# Fitting a helical minibinder to the loops of a ubiquitin-conjugating enzyme

A binding site made of loops poses a mixed chemical problem: nonpolar side chains lie beside charges and backbone groups that give up water reluctantly. Here a 90-residue minibinder meets such a site on ubiquitin-conjugating enzyme E2 2 from Pleosporales.

Target sequence: MFASKRLGKELSKMHEKLPPGITLVQADDFQTWLMDIKVMDSNPIYEGETYRLKFSFSPQYPIEAPEVVFVRDETHPIPWHPHIYSNGIICLDLLDRSGWSPVHNVESVCVSLQSMLTSNTKKERPQGDDNFVRYNTQRPRDISFVFHDEKV

Starting binder: SERAREEHEAYIDAMELLIGENEEARREAEGFSEEAYRRFGRQIRHLKRLLREAKRQGSLSRREAERILRILRRYLDYLRRFRRAYRAAQ

Modelled complex:
Amino acid sequence: MFASKRLGKELSKMHEKLPPGITLVQADDFQTWLMDIKVMDSNPIYEGETYRLKFSFSPQYPIEAPEVVFVRDETHPIPWHPHIYSNGIICLDLLDRSGWSPVHNVESVCVSLQSMLTSNTKKERPQGDDNFVRYNTQRPRDISFVFHDEKV
Amino acid sequence: SERAREEHEAYIDAMELLIGENEEARREAEGFSEEAYRRFGRQIRHLKRLLREAKRQGSLSRREAERILRILRRYLDYLRRFRRAYRAAQ
């Protein structure tokens, strides 16, 4: 229940204001939220597309990071990025246990992901995507990624 | 600054959350595990000291925040192990 106080404050702030291209889609409870992000700067990889994120919170949020994945549906593809697997799993140190801290929140995660897409120039998946997607059985927050590029 | 104030509030909230979780777990440990009961008592007292000092200072340095985060993670790991054992015994 104590995660609810922090999430209630976040929800209230997001209802008042969100950065351009970031939309609160669904937050009916404090377990799972849907957020949409759109790249606002010109980038031909992402032109005209909106991407949907699913945030899953443990009772220990914000001490523990949320589990965050892109989800696919008829109008929301999974964005092409060297750090985003084809099943929506995200390789980002911010979301890893070692990189997370309570100062991060749903809005700032969305902004970080938007920035990661905005700065990208490679329309591709991570190396080994087929194997990872086929054989990975771990939950997103438990995966130990090898971060190939600079910190995000 | 606004960012520094938000960071300070985030750690205050995190410590308050974990204090509450430890208080509930301590009640569960009573009559179940004397070792856990005493350890939650020590963790609660420690978190309350950190909380009081953080509130009095009005801000946290990066080093202070990192130290608090390590403590929060350590205490959270213990809490999770205790609750698994407690649930398995019910």
């Amino acid at each position: 229940m104590f995660a609810s106080k922090r999430l209630g404050k976040e929800l209230s702030k997001m209802h008042e204001k969100l950065p351009p291209g970031i939309t609160l889609v669904q937050a009916d409870d404090f377990q799972t939220w849907l957020m949409d992000i759109k790249v606002m700067d010109s980038n031909p990889i992402y032109e005209g597309e909106t991407y949907r994120l699913k945030f899953s919170f443990s009772p220990q949020y914000p001490i523990e990071a949320p589990e965050v994945v892109f989800v696919r549906d008829e109008t929301h593809p999974i964005p092409w990025h060297p750090h985003i697997y084809s099943n929506g799993i995200i390789c980002l140190d911010l979301l890893d246990r070692s990189g997370w801290s309570p100062v991060h929140n749903v809005e700032s995660v969305c902004v970080s992901l938007q920035s990661m897409l905005t700065s990208n120039t490679k329309k591709e998946r991570p190396q080994g995507d087929d194997n990872f997607v086929r054989y990975n059985t771990q939950r997103p927050r438990d995966i130990s990624f090898v971060f190939h590029d600079e910190k995000v | 600054s606004e960012r520094a104030r938000e960071e300070h509030e985030a750690y205050i909230d995190a410590m308050e959350l974990l204090i509450g979780e430890n208080e509930e777990a301590r009640r569960e440990a009573e009559g179940f595990s004397e070792e856990a009961y005493r350890r939650f008592g020590r963790q609660i007292r420690h978190l309350k000291r950190l909380l009081r000092e953080a509130k009095r200072q009005g801000s946290l340095s990066r080093r202070e925040a990192e130290r608090i985060l390590r403590i929060l993670r350590r205490y959270l790991d213990y809490l999770r192990r205790f609750r698994r054992a407690y649930r398995a015994a019910q």

All structures and effects on binding come from computation rather than experiment. Each candidate is made from, and compared with, the current lead, initially the starting binder. Residues belong to the binder unless assigned to the target.

## Arginine in place of Ala10, valine in place of Ile71

Ala10, in helix 1, rests against target Val103, while Ile71, in helix 3, makes no lasting contact. The predicted outcome is a loss of binding. No reliable pose emerges. Arginine may crowd the valine, although either mutation could be responsible.

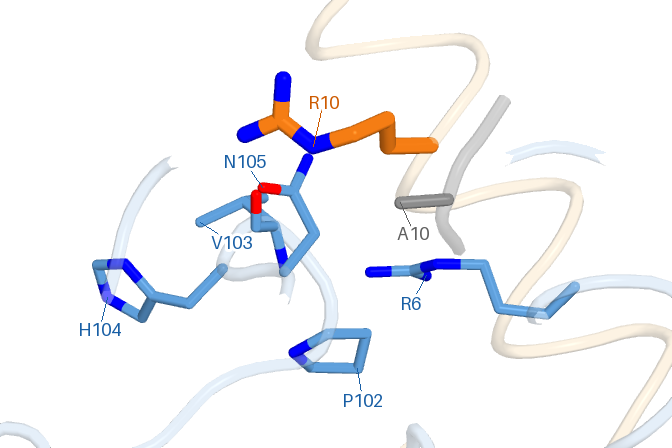
Arginine (orange) replaces Ala10 (gray), overlaid on the earlier pose near target Pro102 and Val103 (blue). Throughout, dashed lines are the polar contacts of just the one model drawn; the text counts only contacts that most of the models share.

## Alanine in place of Leu17, arginine in place of Gln43

Leu17, in helix 1, touches target Phe2 and Ile63; Gln43, in helix 2, has no steady partner on the target. With both mutations, modelled binding worsens. The pose is uncertain, but alanine plausibly falls short of the nonpolar surface that leucine covers.

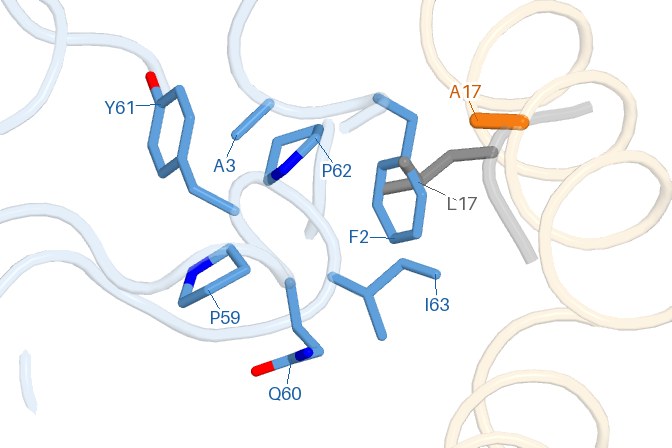
Alanine replaces Leu17 near target Phe2 and Ile63.

## Phenylalanine in place of Arg73

From helix 3, Arg73 hydrogen-bonds to the backbone of target Arg97 and Trp100. This candidate's computed interface is likely far worse than the current lead's. It cannot be placed confidently. In these surroundings, the ring apparently fails to repay the lost hydrogen bonds.

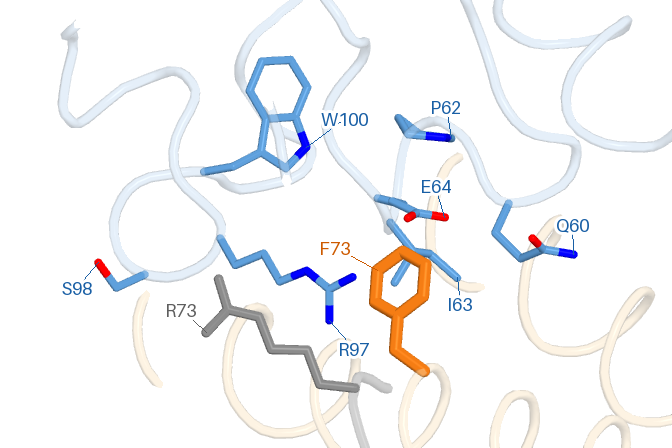
Phenylalanine replaces Arg73, overlaid on the earlier pose near target Arg97 and Trp100.

## Arginine in place of Tyr11, alanine in place of Leu17

Tyr11, in helix 1, covers target Pro102 and Val103, and Leu17 covers target Phe2 and Ile63. Per the model, the pair probably lowers affinity greatly. No dependable pose results, perhaps because two nonpolar contacts weaken together.

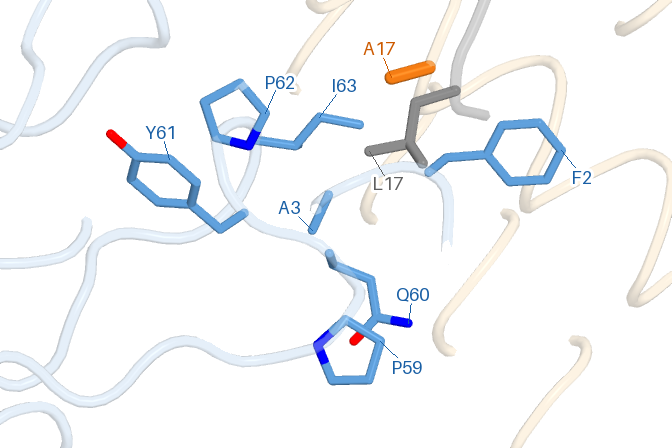
Alanine replaces Leu17, overlaid on the earlier pose near target Phe2 and Ile63.

## Glutamine in place of Ala10

Ala10, against target Val103, now changes alone. The outcome is a predicted loss of binding. The new contacts are unresolved, but this result and the arginine candidate together suggest little room for a long polar side chain.

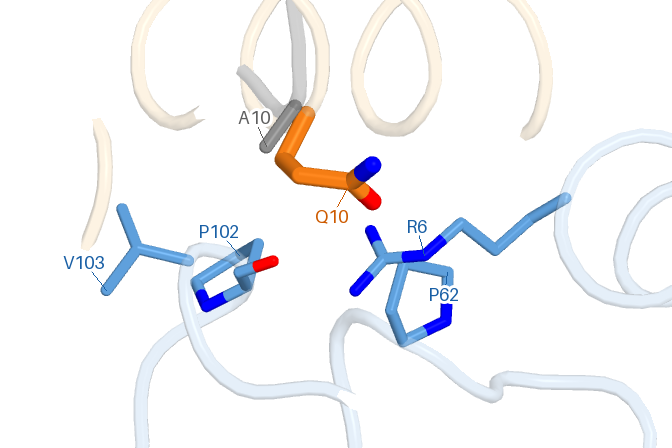
Glutamine replaces Ala10, overlaid on the earlier pose near target Pro102 and Val103.

## Methionine in place of Leu17

An unbranched side chain replaces the leucine touching target Phe2 and Ile63. Predicted binding holds, and the current lead stays. Methionine keeps both contacts and adds target Pro62, so it seems an equivalent nonpolar filler.

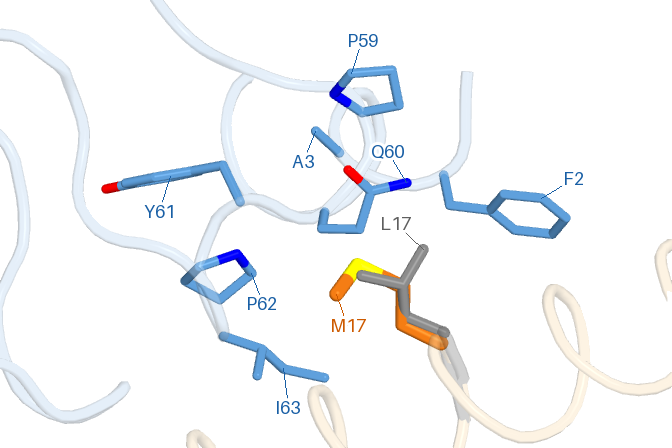
Methionine replaces Leu17 near target Phe2, Pro62 and Ile63.

## Serine in place of Asp13

Asp13, in helix 1, forms a salt bridge with target Lys9. With serine, the computed interface is likely worse than the current lead's. The pose is unsettled; presumably a neutral hydroxyl cannot stand in for the carboxylate.

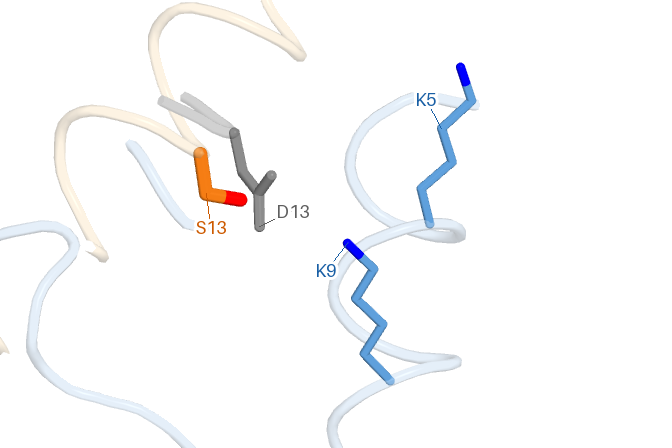
Serine replaces Asp13 near target Lys5 and Lys9.

## Glycine in place of Glu6, methionine in place of Leu72

Glu6, in helix 1, grazes target Lys13, and Leu72, in helix 3, grazes target Ile63. In the model, these mutations probably leave affinity unaltered, and neither is kept. Gly6 has no steady contact, while Met72 only brushes target Ile63 and Pro102, suggesting that both positions are peripheral here.

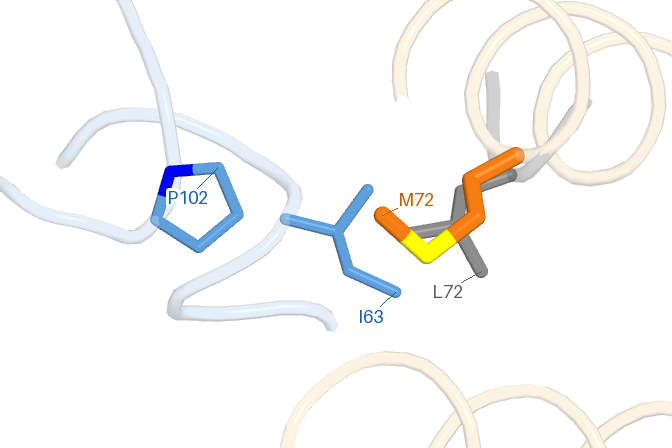
Methionine replaces Leu72 near target Ile63 and Pro102.

## Leucine in place of Asp13

A hydrocarbon side chain replaces the acid paired with target Lys9. The predicted outcome is a large loss of binding, with no trustworthy pose. Like serine, leucine removes the charge, and it may fare worse because it offers the lysine no hydrogen bond either.

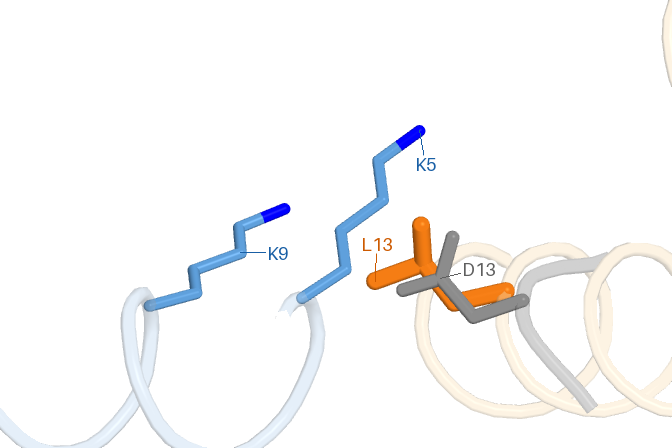
Leucine replaces Asp13 near target Lys5 and Lys9.

## Glycine in place of Ala14, phenylalanine in place of Leu17

Ala14 nestles against target Ile63 and Pro102, one helical turn from Leu17, which meets target Phe2 and Ile63. Modelled binding worsens, and the placement becomes doubtful. Glycine may loosen helix 1, or the ring may fit poorly; this candidate cannot separate the two.

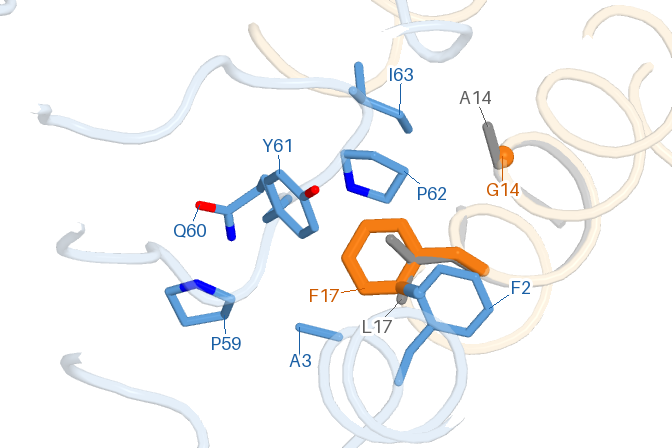
Glycine replaces Ala14 and phenylalanine replaces Leu17 near target Phe2, Pro62 and Ile63.

## Glutamine in place of Glu7

Glu7, early in helix 1, lies against target Val103. With glutamine, the computed interface is likely equal to that of the current lead, which is retained. Gln7 touches the valine only lightly, so neither the charge nor close packing appears essential.

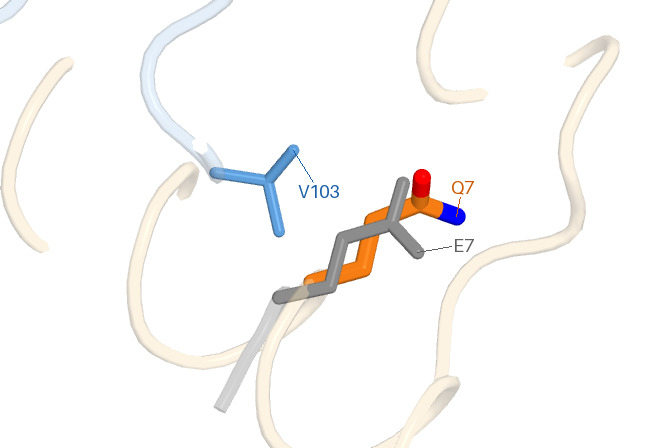
Glutamine replaces Glu7 near target Val103.

## Alanine in place of Leu17, proline in place of Ser61

Leu17 contacts target Phe2 and Ile63, whereas Ser61 occupies a loop without steady target contact. Per the model, the pair probably lowers affinity. No clear pose is found. Alanine at 17 has not been tested alone, but its presence in three poorer candidates implicates the shortened side chain.

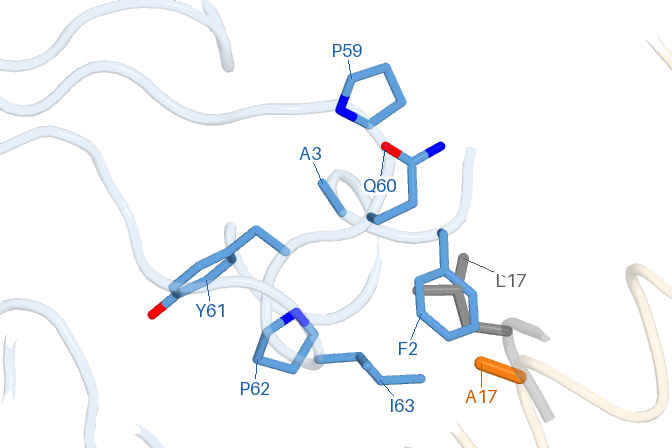
Alanine replaces Leu17 beside target Phe2, Pro62 and Ile63.

## Glutamate in place of Leu17, lysine in place of Arg80

Leu17 sits against target Phe2 and Ile63. Arg80, in helix 3, pairs with target Glu64 but lies near the like charge of target Arg97. The predicted outcome is no real change in binding, so the starting binder remains the current lead.

Glu17 touches target Phe2 and forms a salt bridge with target Lys5. Lys80 keeps the bridge to target Glu64 and meets target Gln60. Elsewhere, Arg73 settles against target Arg97, and Tyr11 leaves target Val103. Better charge pairing may offset lost nonpolar contact.

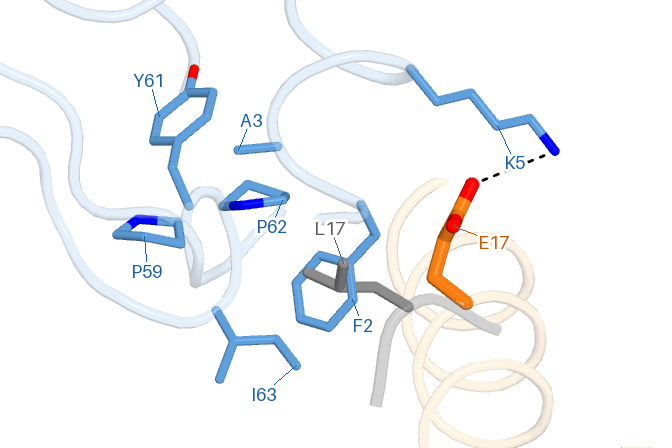
Glutamate replaces Leu17 near target Phe2 and Lys5.

## Tryptophan in place of Glu21

Glu21, farther along helix 1, leans on target Phe2. With tryptophan, predicted binding improves, and this candidate becomes the current lead.

Trp21 reaches target Pro59, Gln60 and Ile63, while Leu17 exchanges target Phe2 for target Pro62. The broad indole ring probably covers this loop in a way that a charged glutamate cannot.

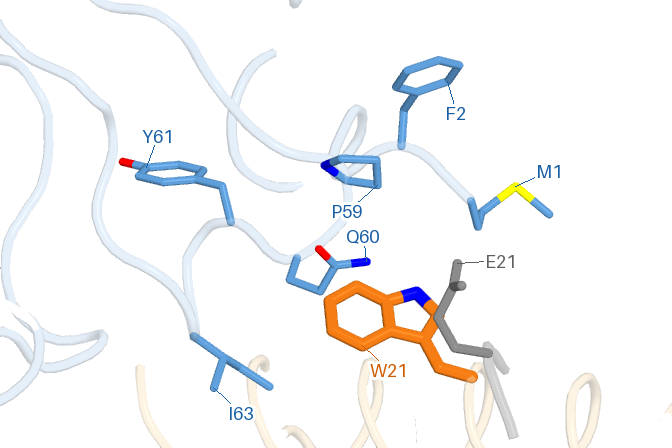
Tryptophan replaces Glu21 near target Phe2, Pro59, Gln60 and Ile63.

## Proline in place of Leu18

Leu18, in helix 1, presses against target Ile63. The candidate's computed interface is likely far worse than the current lead's. Its pose is unresolved, but proline lacks a backbone amide hydrogen and may distort the helix while also removing leucine's contact.

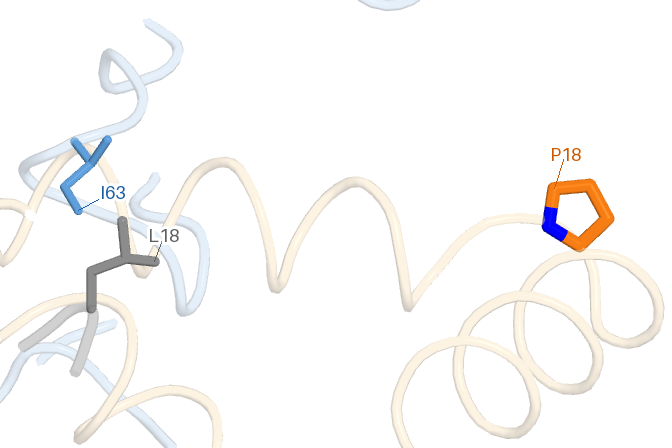
Proline replaces Leu18, overlaid on the earlier pose near target Ile63.

## Phenylalanine in place of Arg73, valine in place of Leu76

In the current lead, Arg73 hydrogen-bonds to the backbone of target Arg97, Ser98 and Trp100. Leu76, one turn along helix 3, touches target Gln60 and Ile63. Per the model, the pair probably boosts affinity greatly, and both mutations join Trp21 in the current lead.

Phe73 lies against target Ile63 and Arg97, and Val76 keeps leucine's partners while adding target Glu64. Leu69 gains contact with target Pro102, Ala14 loses target Ile63, and Asp77 approaches the like charge of target Glu64.

Phenylalanine alone was strongly disfavored, so context matters. The smaller valine may make room for the ring, but Trp21 is also present now, and no single mutation can take the credit.

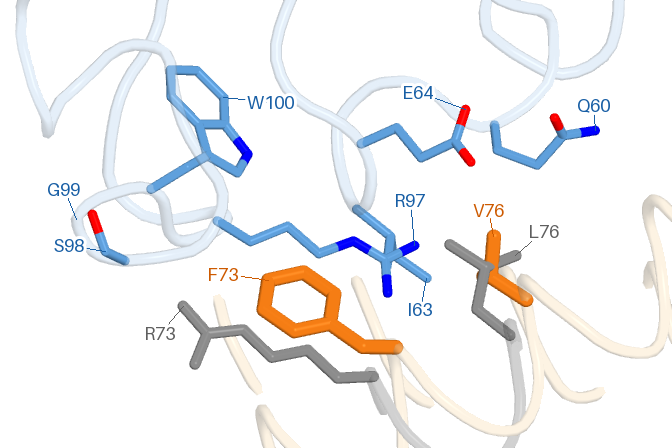
Phenylalanine replaces Arg73 and valine replaces Leu76 near target Gln60, Ile63, Glu64 and Arg97.

## Glutamine in place of Glu24

Glu24, in helix 1, has no persistent contact with the target. The predicted outcome of neutralizing it is a large loss of binding. No reliable pose remains, and the contacts do not explain the result.

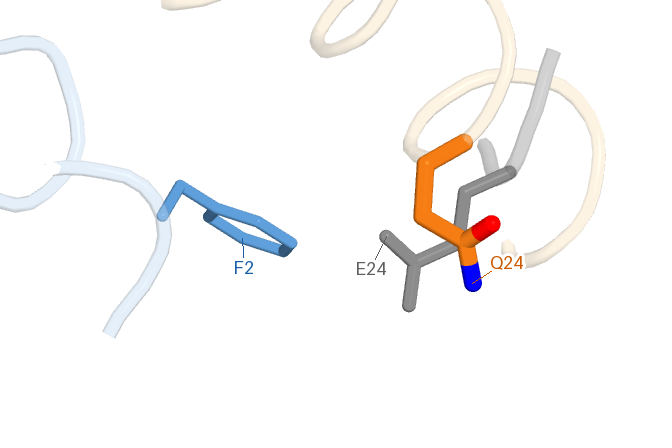
Glutamine replaces Glu24, overlaid on the earlier pose with target Phe2.

## Valine in place of Ala14

Ala14 now rests on target Pro102. With valine, modelled binding worsens sharply. The new contacts are uncertain, but a branched side chain may be too bulky where the helix passes close to the target.

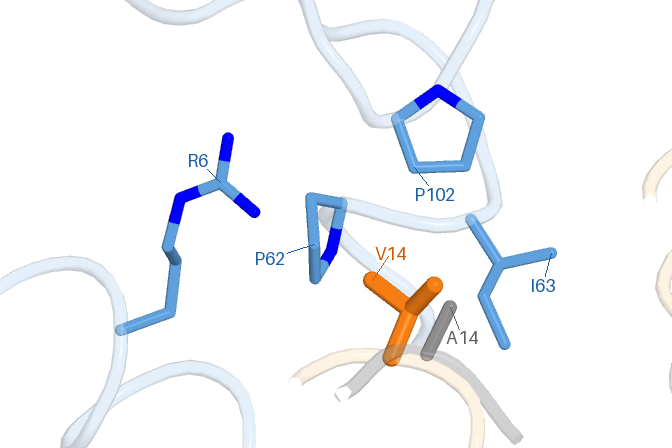
Valine replaces Ala14 near target Ile63 and Pro102.

## What the target asks of a binder

The best design overall carries Trp21, Phe73 and Val76. It has a confidently modelled interface and is predicted to bind far better than the starting binder.

Final sequence: SERAREEHEAYIDAMELLIGWNEEARREAEGFSEEAYRRFGRQIRHLKRLLREAKRQGSLSRREAERILRILFRYVDYLRRFRRAYRAAQ

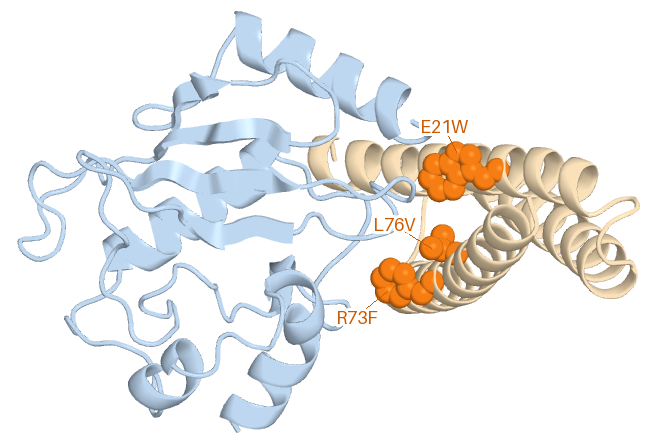
The final complex shows the target in pale blue and the binder in pale orange, with Trp21, Phe73 and Val76 as orange spheres.

The predictions favor nonpolar side chains from two helices surrounding target Ile63: Leu18, Trp21, Leu72, and Phe73 together with Val76. Beside them, position 17 suits leucine or methionine, and tolerates glutamate when accompanied by Lys80. Along target Ser101 to Val103, the preference is for small alanines at 10 and 14, flanked by Tyr11 and Leu69.

Charged residues complete the modelled fit. Arg80 pairs with target Glu64 and Asp77 with target Arg97, although each also lies near a like charge. Aspartate is favored at 13, though its initial bridge to target Lys9 is not among the final contacts, and glutamate is favored at 24 for unclear reasons.

The predictions argue against bulk at 10 or 14, alanine at 17, proline at 18, neutral residues at 13 or 24, and phenylalanine at 73 without its accompanying mutations.